A surface that mixes exposed hydrophobic groups with charged side chains poses a chemical problem: a binder must cover the former without stripping the latter of water and leaving them unpaired. The site considered here, on the osmotically inducible protein OsmC from Silvanigrellaceae, is such a surface, largely helical and bearing several lysines and arginines. The binder is a 68-residue miniprotein that meets it with two helices.

Target sequence: MSFNLIGQLVVPQSTELTHVYSGTKIKTTPPLDNGGDGSAFSPTDLFAISLGACATTIMSMFAQKNKIPLEHIRFEVDKIMSASPRKIAKIMVKFYIKSSASDDDFKRIMGAGKACPVRVTIQNSVEIEEEYLRV

Starting binder: NNYSPAEVEAMLKVLRRQRKAVGIKMLAVLVKLNKNDGSTALDKEYNRQHWALAKKHFAIEDQIAALQ

Structure prediction before any mutation:
Amino acid sequence: MSFNLIGQLVVPQSTELTHVYSGTKIKTTPPLDNGGDGSAFSPTDLFAISLGACATTIMSMFAQKNKIPLEHIRFEVDKIMSASPRKIAKIMVKFYIKSSASDDDFKRIMGAGKACPVRVTIQNSVEIEEEYLRV
Amino acid sequence: NNYSPAEVEAMLKVLRRQRKAVGIKMLAVLVKLNKNDGSTALDKEYNRQHWALAKKHFAIEDQIAALQ
Repeated sequence: MSFNLIGQLVVPQSTELTHVYSGTKIKTTPPLDNGGDGSAFSPTDLFAISLGACATTIMSMFAQKNKIPLEHIRFEVDKIMSASPRKIAKIMVKFYIKSSASDDDFKRIMGAGKACPVRVTIQNSVEIEEEYLRV
Repeated sequence: NNYSPAEVEAMLKVLRRQRKAVGIKMLAVLVKLNKNDGSTALDKEYNRQHWALAKKHFAIEDQIAALQ
């Protein structure tokens, strides 16, 4: 069995992650608040931003399937850590969506984003706060 | 609001469970919509289901926000 997601240590404490089928690579390093230099995504940054990426992907697929105009999505993610234990307590996402769709079609797009598989997976373990801004 | 902190916590727990259940149904509908190739009648039905579930999801979120 060959895995499509692989990784390795890059000494002293970074990782290189590879999506094998595409050759795409991501570097991680520990975050500033936990002994790292903050020069790349931390592992928990990747966890948090995947929510924004997933919702954006689902909104785009929904709009394209239904021929709803969707010109652009930008998003910002903030990760809130707890201390005891050290874990992700909350993910805050702001979406900035440019669309000429009707108000109802815009709400249909937002609904699709709220049902993305990452949200469904983590919703009982991590508090999620989302804001959708129409630009 | 006139609810104690313990009552608010219990209400939030129920609402969050309901929100998750609706979200699971919405995702299942979206998967069917994305897999449907060529049937306009099925597209219309899946979009009707999505909209009904999305409105329910928004209403639950409003209830959660009102307690916080």

All structures and effects on binding described here are computed predictions, and none has been measured in a laboratory. Mutations are always in the binder, and each mutant is built on, and compared with, the best design so far.

## Mutant 1: position 61

This mutant has glutamine in place of Glu61, a second-helix residue that forms salt bridges with target Lys114 and Arg119. It ranks far worse, and no reliable complex is predicted. Glutamine has nearly the shape of glutamate, so the missing negative charge is the likely cause.

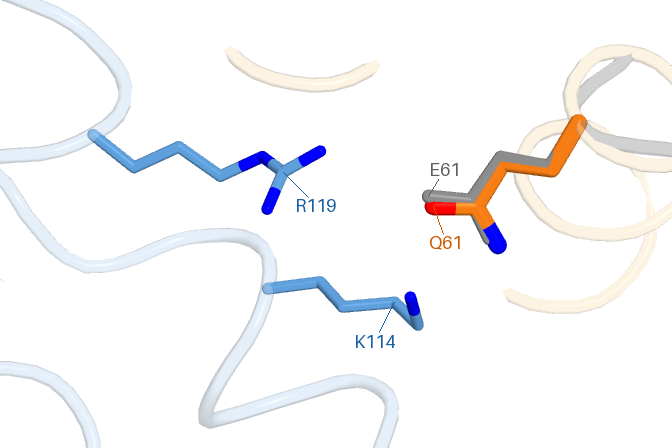
Glutamine (orange) in place of Glu61 (gray), overlaid on the earlier pose beside target Lys114 and Arg119 (blue). Only one of the repeated predictions is pictured each time, with dashes for its possible hydrogen bonds; the text goes by what most predictions agree on, which may be fewer bonds.

## Mutant 2: positions 26 and 50

Leucine in place of Met26 accompanies phenylalanine in place of His50. The methionine lies against target Gly111 and Ala115, while the histidine touches target Phe62, Gly111 and Ala112 and hydrogen-bonds to the Arg108 backbone. The modelled interface deteriorates sharply, leaving the binder's placement uncertain. Phenylalanine cannot make that hydrogen bond, but either mutation could be responsible.

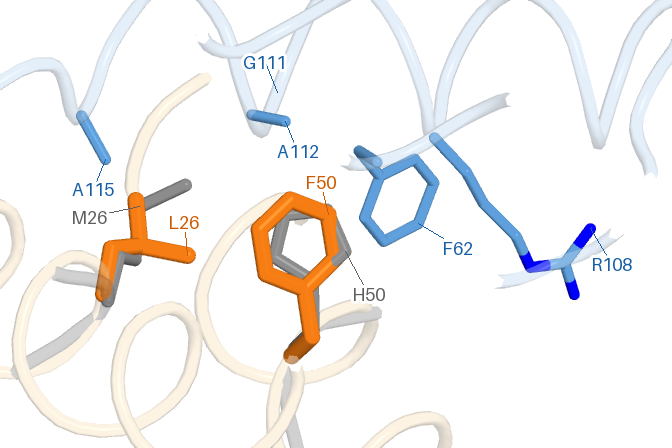
Phenylalanine in place of His50 and leucine in place of Met26, overlaid on the earlier pose near target Phe62, Arg108 and Ala115.

## Mutant 3: position 50

Tyrosine goes in place of His50, the ring that sits by target Phe62 and Arg108. The modelled interface improves, and the mutation is carried forward. Tyrosine keeps the histidine's contacts and adds a hydrogen bond to the backbone of target Ala112. A ring with a polar tip probably suits this spot because it can both cover nonpolar surface and satisfy backbone groups.

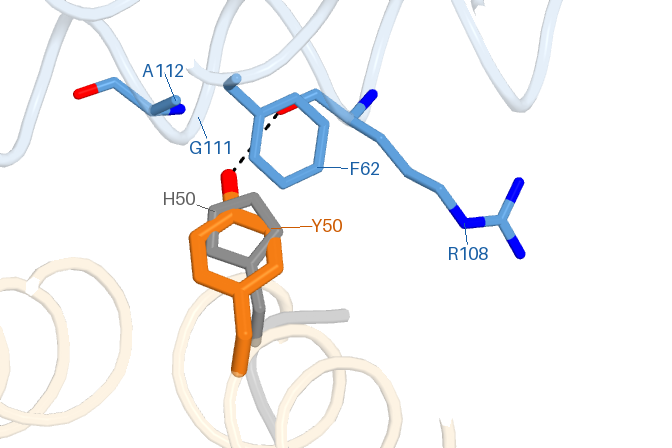
Tyrosine in place of His50, with target Phe62, Arg108, Gly111 and Ala112.

## Mutant 4: positions 16 and 51

Here threonine stands in place of Arg16, whose backbone hydrogen-bonds to target Asn124, and valine in place of Trp51, which rests on target Lys107 and Arg108. The pair is predicted to weaken binding greatly, and no dependable arrangement emerges. Valine may give up the tryptophan's packing with nothing in return, although its effect cannot be separated from the threonine's.

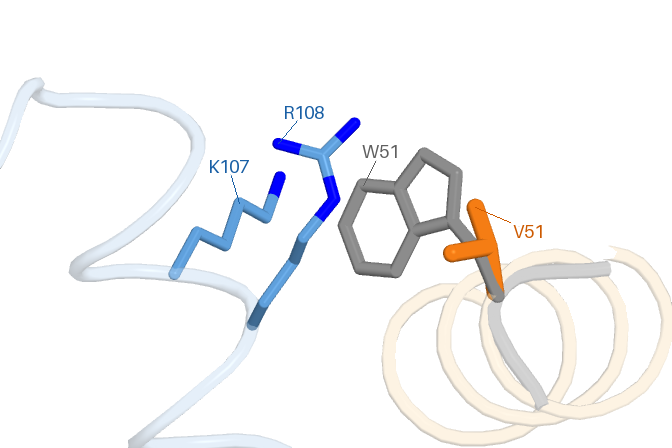
Valine in place of Trp51, overlaid on the earlier pose beside target Lys107 and Arg108.

## Mutant 5: position 50

Arginine is put in place of Tyr50, which touches target Phe62 and bonds to the backbone of Arg108 and Ala112. The result is far inferior by the score, with no trustworthy docking. Arginine can donate hydrogen bonds, but a flexible cation beside target Arg108 is presumably a poor substitute for a ring.

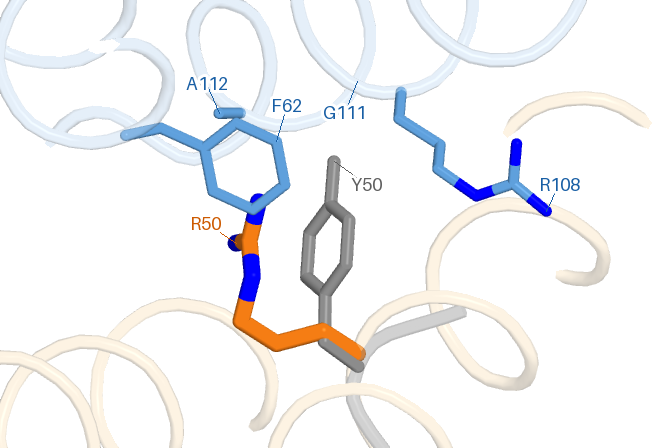
Arginine in place of Tyr50, overlaid on the earlier pose with target Phe62, Arg108, Gly111 and Ala112.

## Mutant 6: positions 31 and 51

This mutant combines methionine in place of Val31, which has no consistent target contact, with aspartate in place of Trp51, which lies on target Lys107 and Arg108. It ranks far better, and both mutations are kept.

Asp51 forms a salt bridge with target Arg108, whereas Met31 only grazes target Ile58. Elsewhere, binder Lys20 gains contacts with target Gln123 and Asn124, and target Arg119 is no longer close to the like charge of binder Arg19 or paired with binder Glu61. The new salt bridge is the most plausible source of the gain, though this mutant does not isolate it.

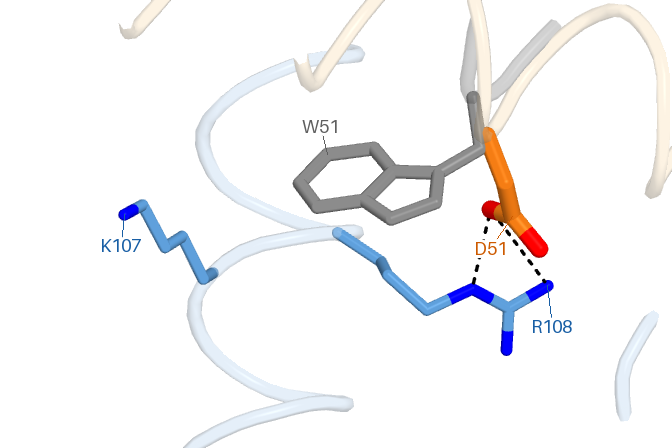
Aspartate in place of Trp51, with target Lys107 and Arg108.

## Mutant 7: positions 43 and 51

Tryptophan appears in place of both Asp43 and Asp51, the respective partners of target Lys65 and Arg108. Predicted binding weakens greatly, and the binder cannot be placed with confidence. The likely reason is that neutral, bulky rings do not compensate for the lost salt bridges.

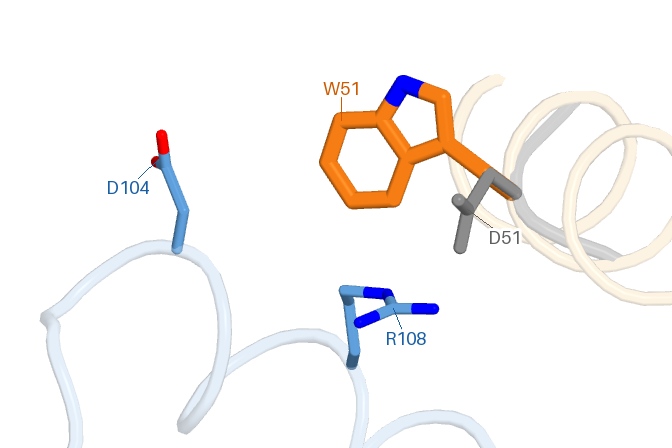
Tryptophan in place of Asp51, overlaid on the earlier pose near target Asp104 and Arg108.

## Mutant 8: positions 20 and 27

The first helix receives histidine in place of Lys20 and alanine in place of Leu27. The lysine hydrogen-bonds to target Asn124 and the Gln123 backbone, and the leucine covers target Ala115, Cys116, Pro117 and Val120. The mutant ranks worse. His20 still bonds to target Asn124 but not to the Gln123 backbone, Ala27 scarcely reaches the target, and binder Ile24 loses touch with target Val120. Any of these losses may contribute.

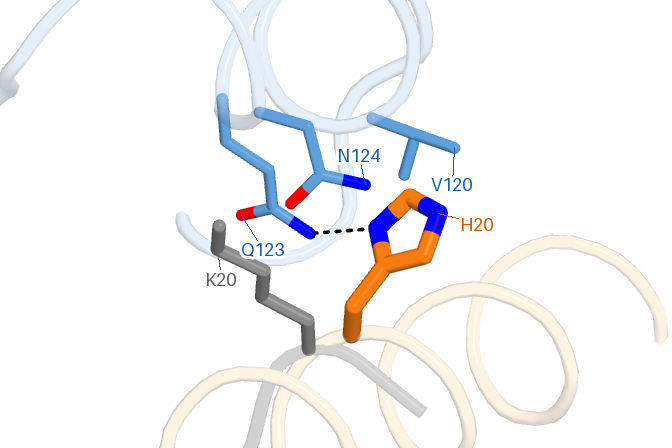
Histidine in place of Lys20, with target Val120, Gln123 and Asn124.

## Mutant 9: position 50

Leucine is introduced in place of Tyr50, which now lies against target Phe62, Arg108 and Ala112. The modelled interface deteriorates severely. Leu50 reaches only target Phe62, and the backbone hydrogen bonds disappear. Hydrophobicity alone therefore seems insufficient at this position.

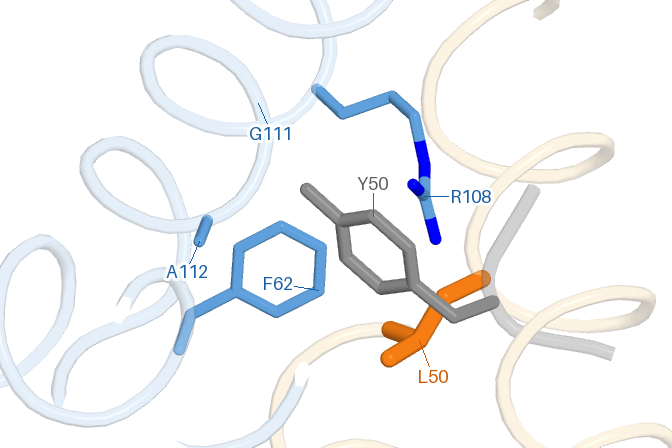
Leucine in place of Tyr50, with target Phe62, Arg108, Gly111 and Ala112.

## Mutant 10: positions 57 and 58

Phenylalanine in place of His57 is paired with tyrosine in place of Phe58. Both original residues touch target Lys114, and Phe58 also meets target Lys107 and Gly111. The ranking is essentially unchanged, so neither mutation is retained. Phe57 keeps the histidine's contact, while Tyr58 leaves target Lys114 and hydrogen-bonds to the backbone of Lys107 and Gly111. These bonds may merely repay the cost of removing water from the hydroxyl.

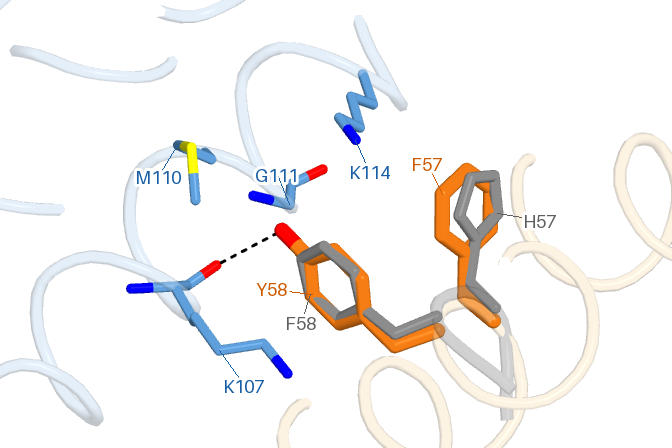
Phenylalanine in place of His57 and tyrosine in place of Phe58, with target Lys107, Met110, Gly111 and Lys114.

## Mutant 11: positions 27, 50 and 58

This mutant carries arginine in place of Leu27, methionine in place of Tyr50 and glutamine in place of Phe58. The original residues cover the target around Pro117, Phe62 and Lys107, respectively. By the score it is far inferior, and the prediction settles on no convincing complex. Losing the polar ring of Tyr50 could suffice, judging from mutants 5 and 9, so little can be concluded about the other mutations.

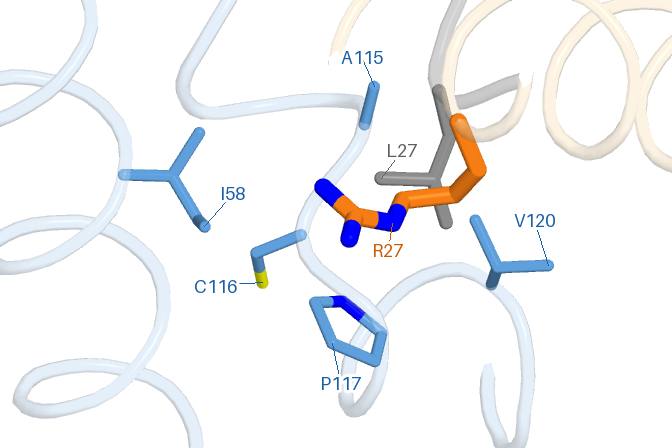
Arginine in place of Leu27, with target Ile58, Ala115, Cys116, Pro117 and Val120.

## Mutant 12: position 23

Alanine in place of Gly23 adds a methyl group where the binder just brushes target Ala115. The mutation is predicted to weaken binding. Ala23 makes only glancing contacts, while binder Lys20 loses its hydrogen bond to target Asn124 and binder Leu27 parts from target Ala115 and Cys116. Glycine probably lets this helix sit closer to the target.

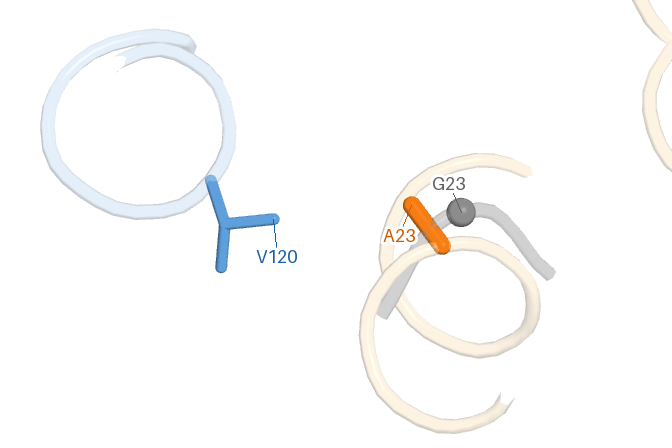
Alanine in place of Gly23, with target Val120.

## Mutant 13: positions 27, 51 and 58

The mutations are isoleucine in place of Leu27, glutamate in place of Asp51 and isoleucine in place of Phe58. The original residues meet the target at the Ala115 loop, at Arg108 and around Gly111, respectively. The combination ranks far worse. Glu51 preserves the salt bridge, but Ile27 holds only target Pro117 and Val120, Ile58 has no lasting contact, and binder Lys20 and Ile24 also lose contacts. Poorer packing by the β-branched isoleucines is a reasonable, unproven explanation.

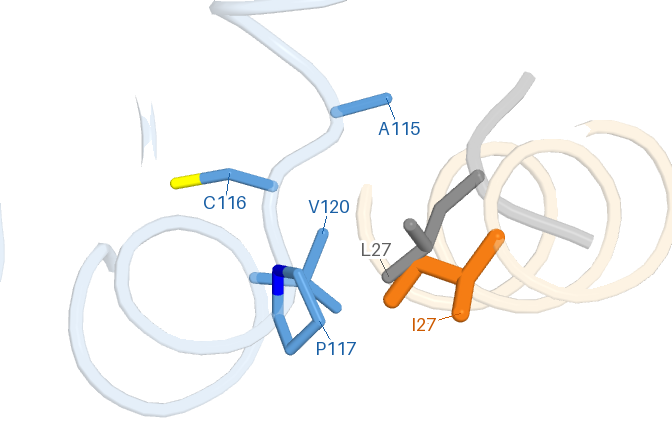
Isoleucine in place of Leu27, with target Ala115, Cys116, Pro117 and Val120.

## Mutant 14: position 51

Histidine goes in place of Asp51, the salt-bridge partner of target Arg108. A large deterioration of the modelled interface follows. His51 still touches that arginine and hydrogen-bonds to it, but the ion pair is gone, as is the arginine's bond to binder Asn47. This single mutation suggests that negative charge is what makes Asp51 valuable.

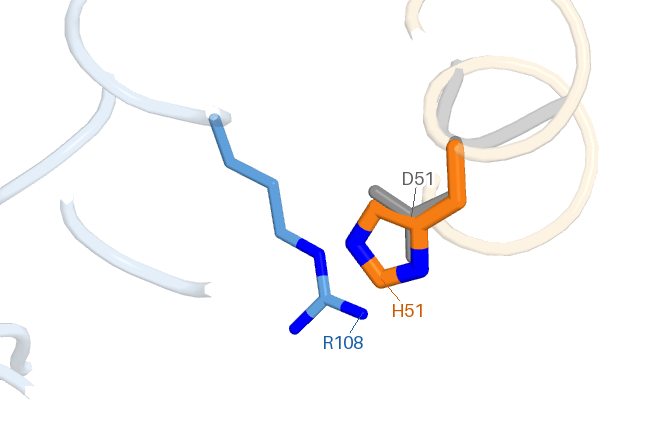
Histidine in place of Asp51, with target Arg108.

## Mutant 15: positions 21, 34 and 58

This mutant has glutamate in place of Ala21, phenylalanine in place of Asn34 and tyrosine in place of Phe58. The alanine has no regular target partner, the asparagine touches target Met61, and Phe58 lies on target Lys107, Gly111 and Lys114. The result is superior by the score and becomes the best design so far.

Phe34 spreads over target Ile58, Met61 and Phe62, Tyr58 makes the backbone bonds seen in mutant 10, and Glu21 finds no steady partner. Since Tyr58 brought no evident gain in that mutant, covering the hydrophobic patch with Phe34 is the likeliest explanation, though it is not tested alone.

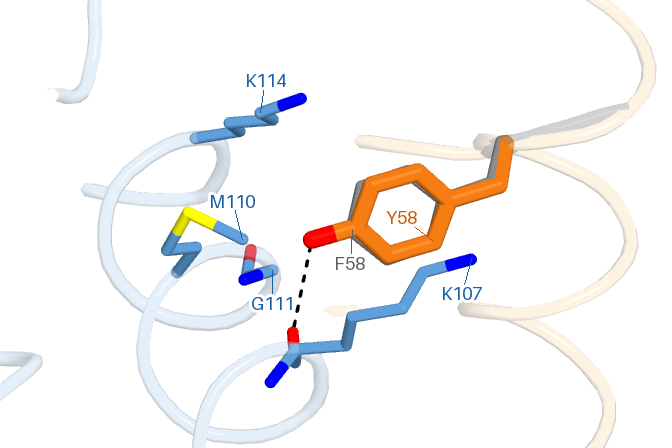
Tyrosine in place of Phe58, with target Lys107, Met110, Gly111 and Lys114.

## Mutant 16: position 27

Serine is put in place of Leu27, which spans target Ala115, Cys116, Pro117 and Val120. Predicted binding is about the same, and leucine stays. Ser27 touches only target Ala115 but hydrogen-bonds to its backbone, which may offset the lost packing.

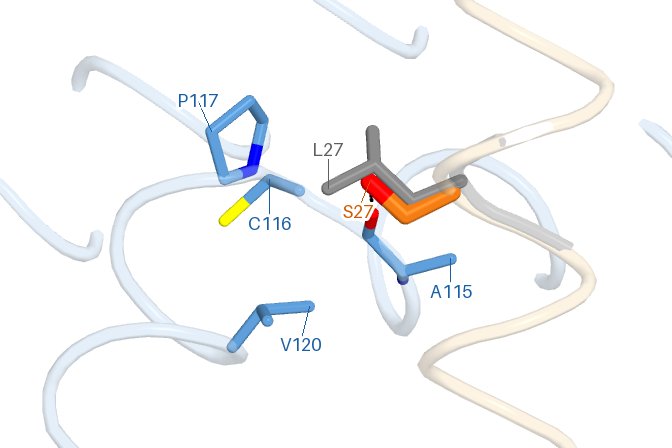
Serine in place of Leu27, with target Ala115, Cys116, Pro117 and Val120.

## Mutant 17: positions 6 and 58

Glutamate in place of Ala6, which lies outside the interface, accompanies phenylalanine in place of Tyr58, which bonds to the backbone of target Lys107 and Gly111. The mutant ranks about level and is not adopted. Glu6 makes no steady contact, and Phe58 trades the hydrogen bonds for renewed contact with target Lys114. The hydroxyl thus appears dispensable.

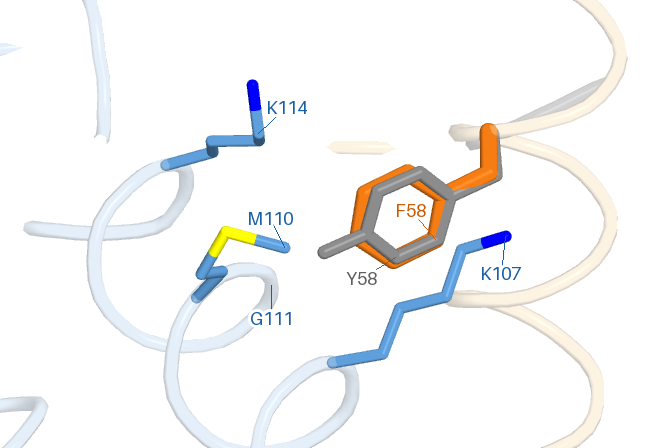
Phenylalanine in place of Tyr58, with target Lys107, Met110, Gly111 and Lys114.

## What the predictions favor

The best design overall is mutant 15, which ranks far better than the start and differs from it by Glu21, Met31, Phe34, Tyr50, Asp51 and Tyr58.

Final binder: NNYSPAEVEAMLKVLRRQRKEVGIKMLAVLMKLFKNDGSTALDKEYNRQYDALAKKHYAIEDQIAALQ

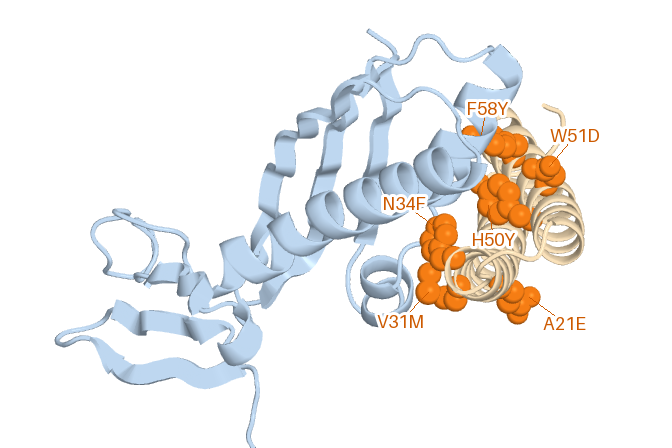
The final complex, with the target pale blue, the binder pale orange and side chains that differ from the start as orange spheres.

The predictions favor a hydrogen-bonding aromatic ring at binder position 50, with tyrosine the best tried, to cover target Phe62 and reach the backbone of Arg108 and Ala112. They also favor acids facing the target's basic residues: Asp51 opposite target Arg108, Glu61 opposite target Lys114 and, less certainly, Asp43 opposite target Lys65.

Binder Met26, Leu30, Leu33 and Phe34 supply nonpolar packing, the last probably benefiting from a large ring. Position 58 accepts phenylalanine or tyrosine, and position 27 either leucine or a serine that bonds to the target backbone. Glycine is preferred to alanine at position 23, apparently helping binder Lys20 to bond with target Asn124.

The clearest changes to avoid are removing the charge at position 51 or 61, putting a nonaromatic side chain at 50 and adding bulk at 23. Nonaromatic residues at 58 are also suspect, although they appear only in combination with other mutations.